# Fitting a minibinder to the helix and strand edge of a STAS/SEC14 domain

This site combines two chemical problems: a helix whose exposed aromatic and aliphatic side chains need covering, and a strand edge whose backbone offers hydrogen bonds. The target is a STAS/SEC14 domain-containing protein from Marinifilaceae, and the binder has 70 residues. All structures and outcomes here are model predictions, not experimental results.

Target sequence: MKIVIDNDDFCIRVYSNVAYLKVMGMQDEEAAYFFSSAIDQMLEEYSYKDLASVCDLRDLIISSPEIARIINDAIRKLTYQLKFEYNAVIVSPKFGQIVRAYVFSFYLRDTNLNTHVFSREDKAIKWIESKGFCAEGIKMFLMKYQE

Starting binder: MSKKLLLIIILASLHSAAKKLSSSKDSDSEDADYEFFKYAQKLAEIADKLEEDFDEDIDVDIDFNFNFDN

Computed backbone of the complex, before any changes:
Amino acid sequence: MKIVIDNDDFCIRVYSNVAYLKVMGMQDEEAAYFFSSAIDQMLEEYSYKDLASVCDLRDLIISSPEIARIINDAIRKLTYQLKFEYNAVIVSPKFGQIVRAYVFSFYLRDTNLNTHVFSREDKAIKWIESKGFCAEGIKMFLMKYQE
Amino acid sequence: MSKKLLLIIILASLHSAAKKLSSSKDSDSEDADYEFFKYAQKLAEIADKLEEDFDEDIDVDIDFNFNFDN
């Protein structure tokens, strides 16, 4: 397991070839550029050819077009450099969050990344596992550090 | 009107806007993406207000498909 970011805006943990990303609070440009830099650094050390992700948006309050672009451009780079085809998104069952998840996914529509949105952690994890990825590290983390 | 039907209507509106954006030939994509994001953010705010009238939970399990007529 490798911690890529652990701050007030983002939590990124990588368990072999499966990443957990939590996006929190009210994002600003400094946080978004830090995210982008951390992704670049992760790629320099990344030893796998493929990647799957679990993206947790349940604690996201506000984002802006400028900040969403910076974050999504970093994610787009991942889709170009790795076989990154599966992104399970966890949302609160609120209409606003579902709309926000749609926007993030739409911005990446020209990539091979497939996004599926769930209101339940267990369904998101099972979906990732159904694609051939081991999500045990993320499952153990979510059970132990849920807030 | 049920909460699930309202969500379907909201997503249909969002998808229609996305389809129009994807069909644009004169895409300075930065400006168009910004306008789409602004529309979507306003829609999210409206949707959240409308949702306040509903107590039921919705189980979300959605695959976003952006294959517009190709």
């Amino acid at each position: 397991m490798k911690i890529v970011i652990d701050n007030d805006d983002f939590c990124i943990r990588v368990y072999s070839n499966v990443a957990y990303l939590k996006v929190m609070g009210m994002q600003d440009e400094e946080a978004a550029y830090f995210f982008s830099s951390a992704i670049d650094q992760m790629l320099e050390e990344y030893s796998y050819k493929d990647l799957a992700s679990v993206c947790d948006l349940r604690d996201l309050i506000i984002s802006s077009p400028e900040i969403a672009r910076i974050i999504n451009d970093a994610i787009r780079k991942l889709t170009y450099q790795l076989k990154f085809e599966y992104n399970a998104v966890i949302v609160s069952p609120k209409f606003g969050q579902i709309v926000r998840a749609y926007v993030f996914s739409f911005y990446l529509r020209d990539t091979n990344l497939n996004t599926h949105v769930f209101s339940r952690e267990d369904k998101a994890i099972k979906w990732i596992e159904s694609k051939g990825f081991c999500a045990e590290g993320i499952k153990m983390f979510l059970m132990k550090y849920q807030e | 009107m049920s909460k699930k039907l309202l969500l379907i209507i909201i997503l249909a509106s969002l998808h229609s806007a996305a389809k129009k954006l994807s069909s644009s030939k004169d895409s300075d994509s930065e400006d168009a993406d910004y306008e789409f994001f602004k529309y979507a953010q306003k829609l999210a705010e409206i949707a959240d207000k409308l949702e306040e009238d509903f107590d039921e939970d919705i189980d979300v399990d959605i695959d976003f498909n952006f294959n517009f007529d190709n």

Two binder helices lie against the target's helix from Phe95 to Tyr107, while a short binder strand pairs with the target around Val117. Each mutant is made from the running best and compared with it.

## Around the target's Phe95

The first mutant combines L14Y and E51D. Binder Leu14 packs against target Val99 and Tyr102, while Glu51 touches Lys94 and Phe95 and hydrogen-bonds to the Phe95 backbone. The pair is a predicted loss. Asp51 keeps those contacts and adds a bond to the Gly96 backbone, but Tyr14 trades Val99 for Val103. The ring may fit poorly, though the two effects cannot be separated.

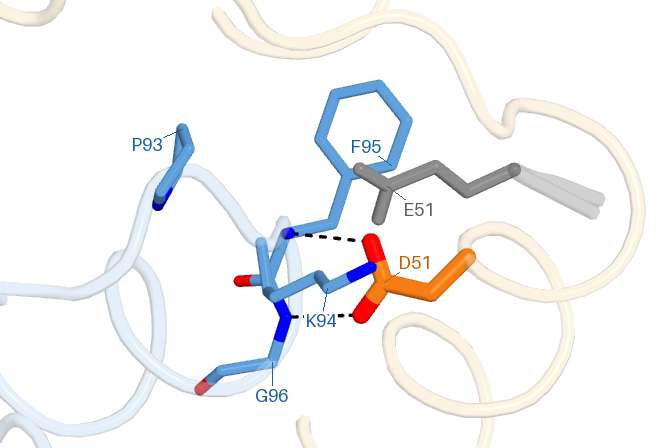
E51D beside target Pro93, Lys94, Phe95 and Gly96, with the old side chain gray, the new one orange and the target blue. These views use one predicted model apiece and draw its polar contacts as dashes; only those that persist from model to model count as bonds in the text.

L6N replaces a binder leucine that rests on target Phe95. The ranking is essentially unchanged, so the start remains the running best. Asn6 still meets the ring, suggesting that this position tolerates some polarity.

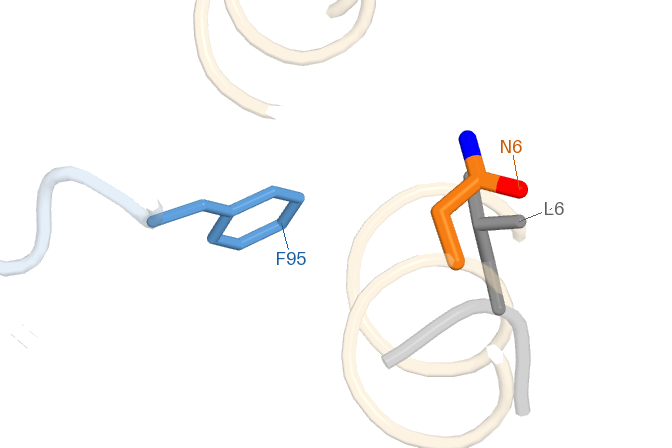
L6N next to target Phe95.

The next mutant pairs L6V with E51D, at two binder positions that both touch target Phe95. It ranks higher, and both substitutions are carried forward. The shorter side chains keep their contacts, while binder Leu50 gains Phe95 and Lys3 bonds to the Pro93 backbone. The helices may settle more snugly here, but neither substitution can take sole credit.

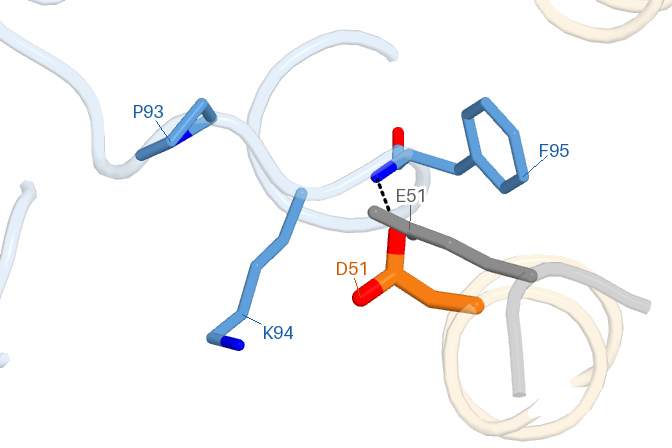
E51D with target Pro93, Lys94 and Phe95.

## The helix flanks and the strand

D33L and L50I alter binder Asp33, which only grazes target Arg109, and Leu50, which lies on Phe95. Predicted affinity holds level, and neither is kept. Leu33 reaches target Tyr107 and Ile50 stays on Phe95, so the added hydrophobic contact brings no evident net benefit.

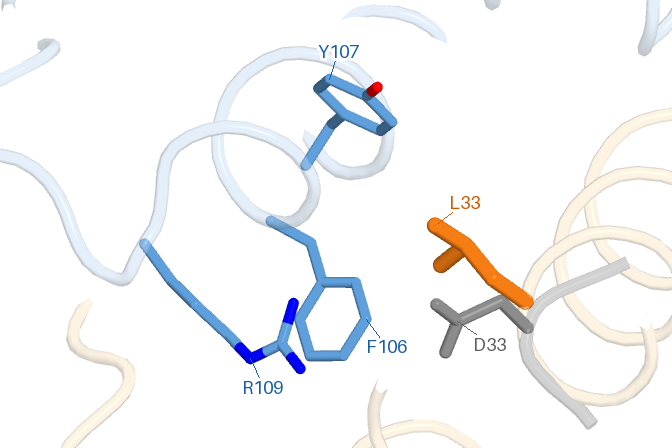
D33L near target Phe106, Tyr107 and Arg109.

L21Y and D63Y put tyrosines where binder Leu21 touches target Phe106 and Asp63 touches His116. This mutant ties with the running best and is set aside. Tyr63 remains on His116, while Tyr21 finds no lasting partner, hinting that these positions are peripheral.

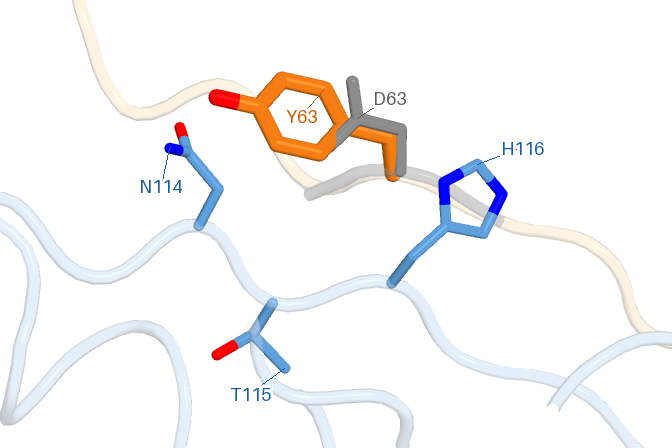
D63Y alongside target Asn114, Thr115 and His116.

A47L and I62L change binder Ala47, against target Phe95, and Ile62, whose backbone pairs with Val117. There is no appreciable predicted change, and neither is retained. Both leucines preserve the old contacts, as might be expected at position 62, where the bond comes from the main chain.

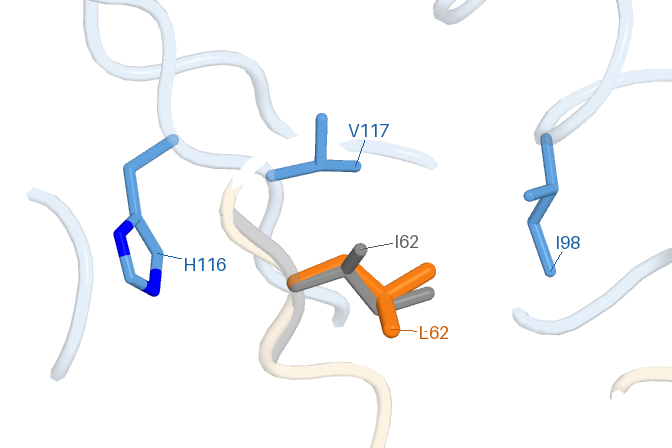
I62L with target Ile98, His116 and Val117.

D57P substitutes a binder loop aspartate that leans on target Pro93. By the score the two are about equal, and the running best stands. Pro57 makes no consistent target contact, so the original one appears dispensable.

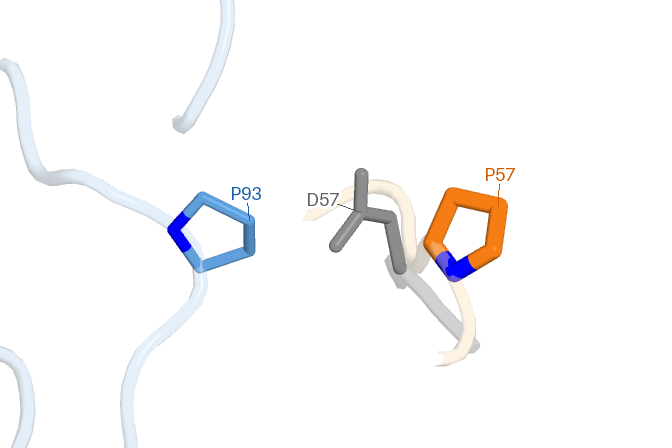
D57P near target Pro93.

L7Y and A40V enlarge binder Leu7, which covers target Phe95 and Ile98, and Ala40, which just brushes Val99 and Val103. The result is a poorer predicted binder. Tyr7 keeps both contacts and bonds to the Pro93 and Lys94 backbones, and Val40 meets Val103. However, binder Val60 loses Pro93 and His15 loses its bond to Tyr102, so either added bulk may displace neighbours.

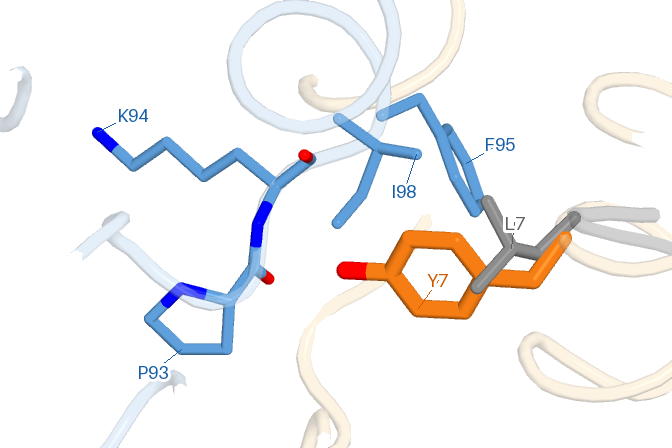
L7Y among target Pro93, Lys94, Phe95 and Ile98.

I62V trims one carbon from the binder strand residue that pairs with target Val117. It is expected to enhance affinity and joins the running best. Val62 keeps the backbone bond and now packs against Val117 too, while binder Ser29 and Glu30 pick up Arg109 and Arg69. A small, β-branched side chain probably seats the strand better than isoleucine or leucine.

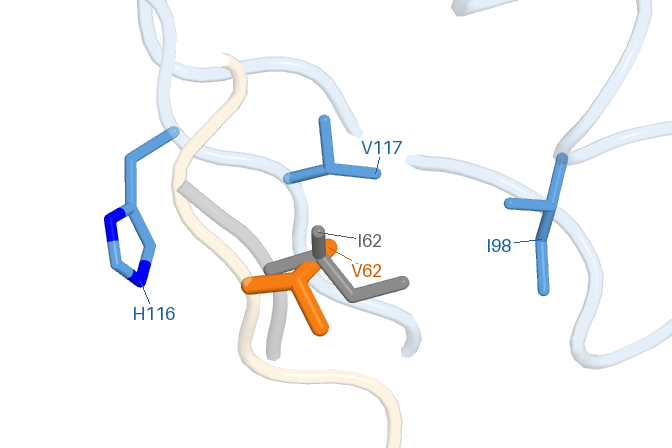
I62V beside target Ile98, His116 and Val117.

I58V makes the same trim at a binder loop residue only lightly touching target Pro93 and Ser119. The ranking does not move appreciably, and Ile58 stays. Valine is just as loosely engaged, which likely explains the indifference.

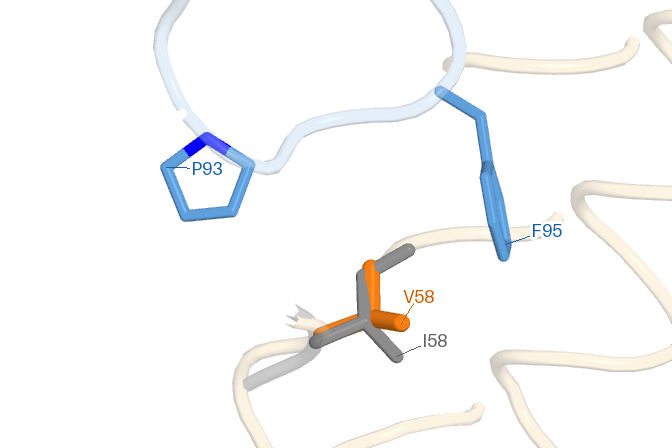
I58V near target Pro93 and Phe95.

## Along the target's Ile98 and Tyr102

L11Q and F54L replace binder Leu11, in marginal contact with target Ile98 and Tyr102, and Phe54, which lies against Phe95. The predicted loss is large. Gln11 hydrogen-bonds to Tyr102, but Leu54 hardly reaches Phe95, and binder Leu7 loses that ring too. Either an amide in hydrophobic surroundings or thinner cover on Phe95 could be responsible.

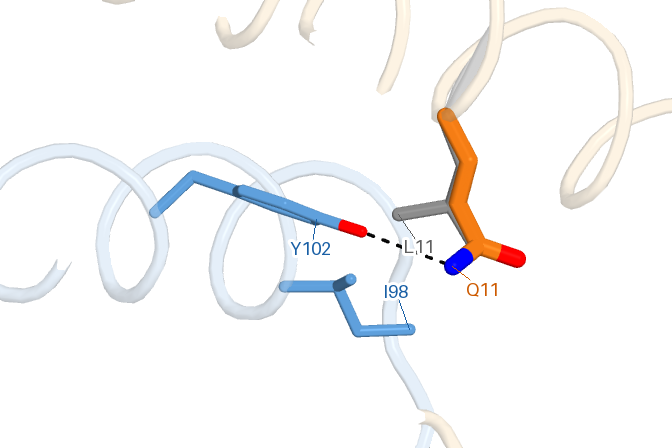
L11Q with target Ile98 and Tyr102.

L14I changes only the branching of the binder residue that spans target Val99 and Tyr102. This mutant is inferior by the score. Ile14 keeps Tyr102 but loses Val99, as Tyr14 did, which suggests that leucine's shape is suited to reaching both.

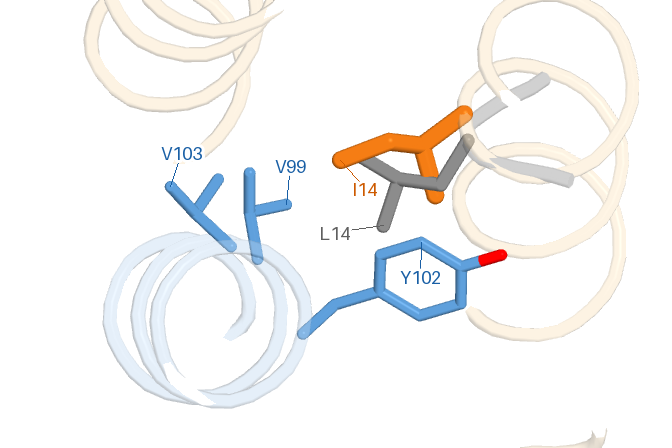
L14I facing target Val99, Tyr102 and Val103.

## The strand beside the target's His116

D61K reverses the charge of binder Asp61, which hydrogen-bonds to target His116, packs against Phe118 and forms a salt bridge with Lys123. It is expected to reduce affinity sharply. Lys61 retains only a touch on His116, and contacts rearrange elsewhere. Repulsion from Lys123 is a plausible cause.

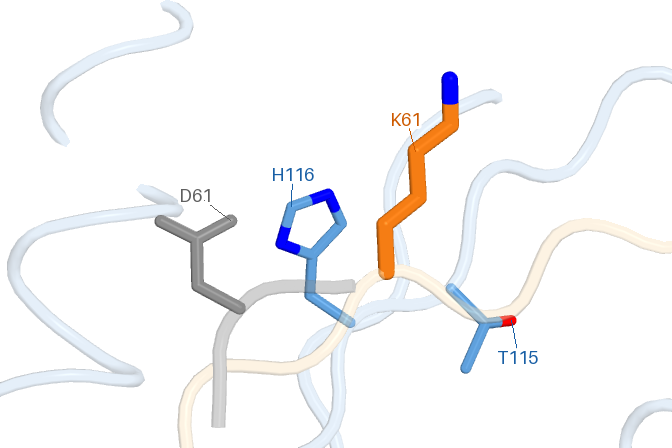
D61K near target Thr115 and His116, with the old binder laid onto the new pose.

D61N removes the charge from the same aspartate while keeping its size. It ranks lower. Asn61 preserves the bond to target His116 and the Phe118 contact but not the Lys123 salt bridge, implying that the charge itself matters.

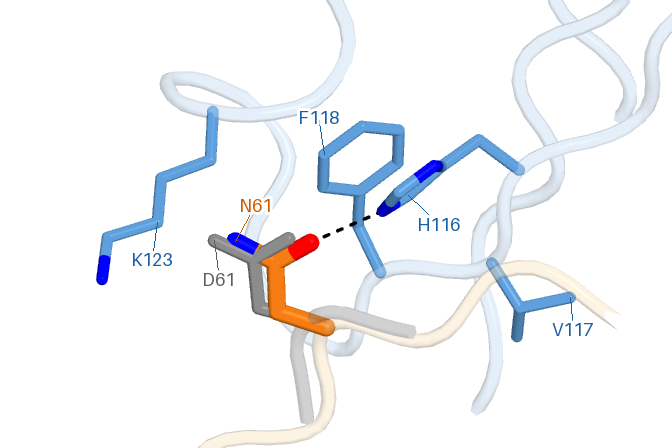
D61N with target His116, Val117, Phe118 and Lys123.

## The central helix and its borders

A44L enlarges a binder alanine that sits against target Val99 and Arg100. The mutant is a better predicted binder and becomes the running best. Leu44 keeps both contacts and adds Gly96, probably filling the space left by glycine's lack of a side chain. Binder Leu11 regains Ile98, although Val62 no longer packs on Val117.

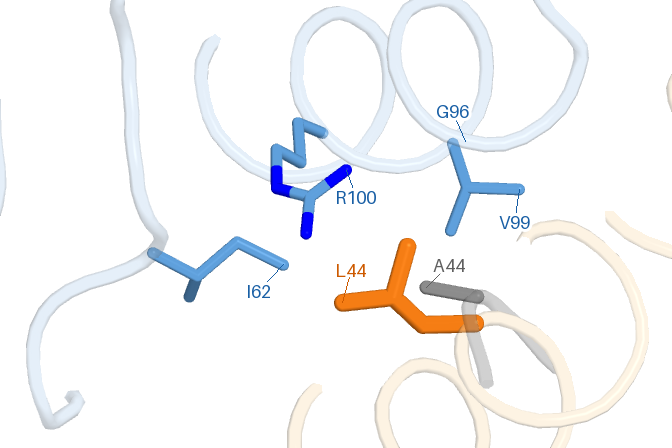
A44L among target Ile62, Gly96, Val99 and Arg100.

K3Y and D61Q replace binder Lys3, which touches target Phe95 and bonds to the Pro93 backbone, and Asp61, the partner of His116, Phe118 and Lys123. Together they give a predicted loss. Tyr3 keeps its contacts and adds packing on Pro93, whereas Gln61 holds only Phe118. The other position 61 mutants make the missing carboxylate the likelier cause, though Tyr3 is not tested alone.

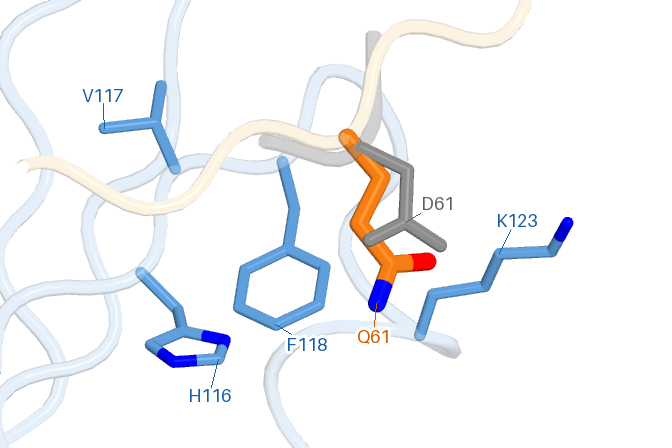
D61Q beside target His116, Val117, Phe118 and Lys123.

I10T puts a smaller, polar residue where binder Ile10 packs against target Phe95. It ranks below the running best. Thr10 only skims Phe95 and Val99, and binder Leu7 also loses Phe95, so the hydrophobic cover on that ring seems to loosen.

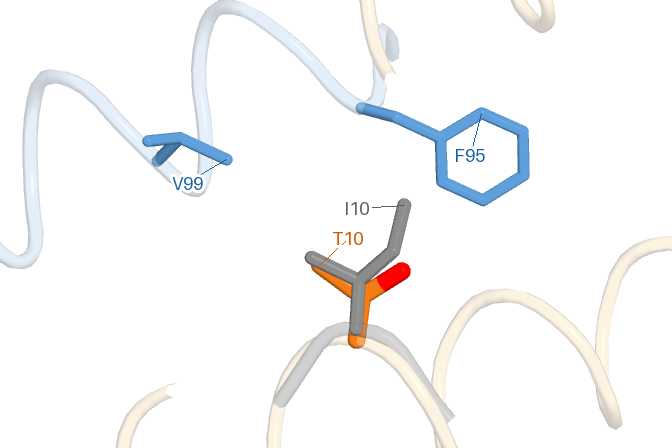
I10T near target Phe95 and Val99.

## What this target wants

The best design carries L6V, A44L, E51D and I62V. It ranks far above the start, and its interface is predicted with confidence.

Final binder: MSKKLVLIIILASLHSAAKKLSSSKDSDSEDADYEFFKYAQKLLEIADKLDEDFDEDIDVDVDFNFNFDN

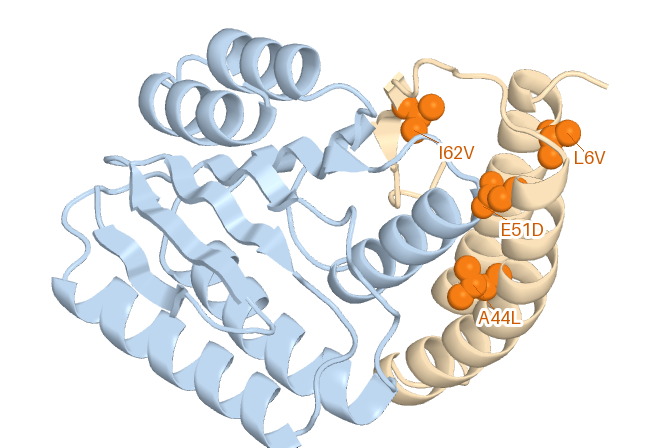
The whole final complex, target pale blue and binder pale orange, with side chains that differ from the start as orange spheres.

The predictions favor hydrophobic cover around target Phe95, supplied by binder Val6, Leu7, Ile10, Leu50 and Phe54, with Asp51 bonding to the adjacent backbone. They favor leucine at binder position 14, across Val99 and Tyr102, and at 44, over Gly96. Binder Phe36, Phe64 and Phe66 cover the target's Tyr102 and Phe106 region, though alternatives there are untested.

At the strand edge, they favor backbone pairing through binder positions 60, 62 and 64, valine at 62, and aspartate at 61 facing target His116 and Lys123.

The changes to avoid, as predicted, are a neutral or positive residue at binder position 61, a small polar one at 10, and isoleucine at 14. Tyrosine at 7 or 14, glutamine at 11 and leucine at 54 are suspect, but appear only in double mutants. New hydrogen bonds do not rescue those mutants, so the predictions favor preserving the packing and the Lys123 salt bridge over collecting extra contacts.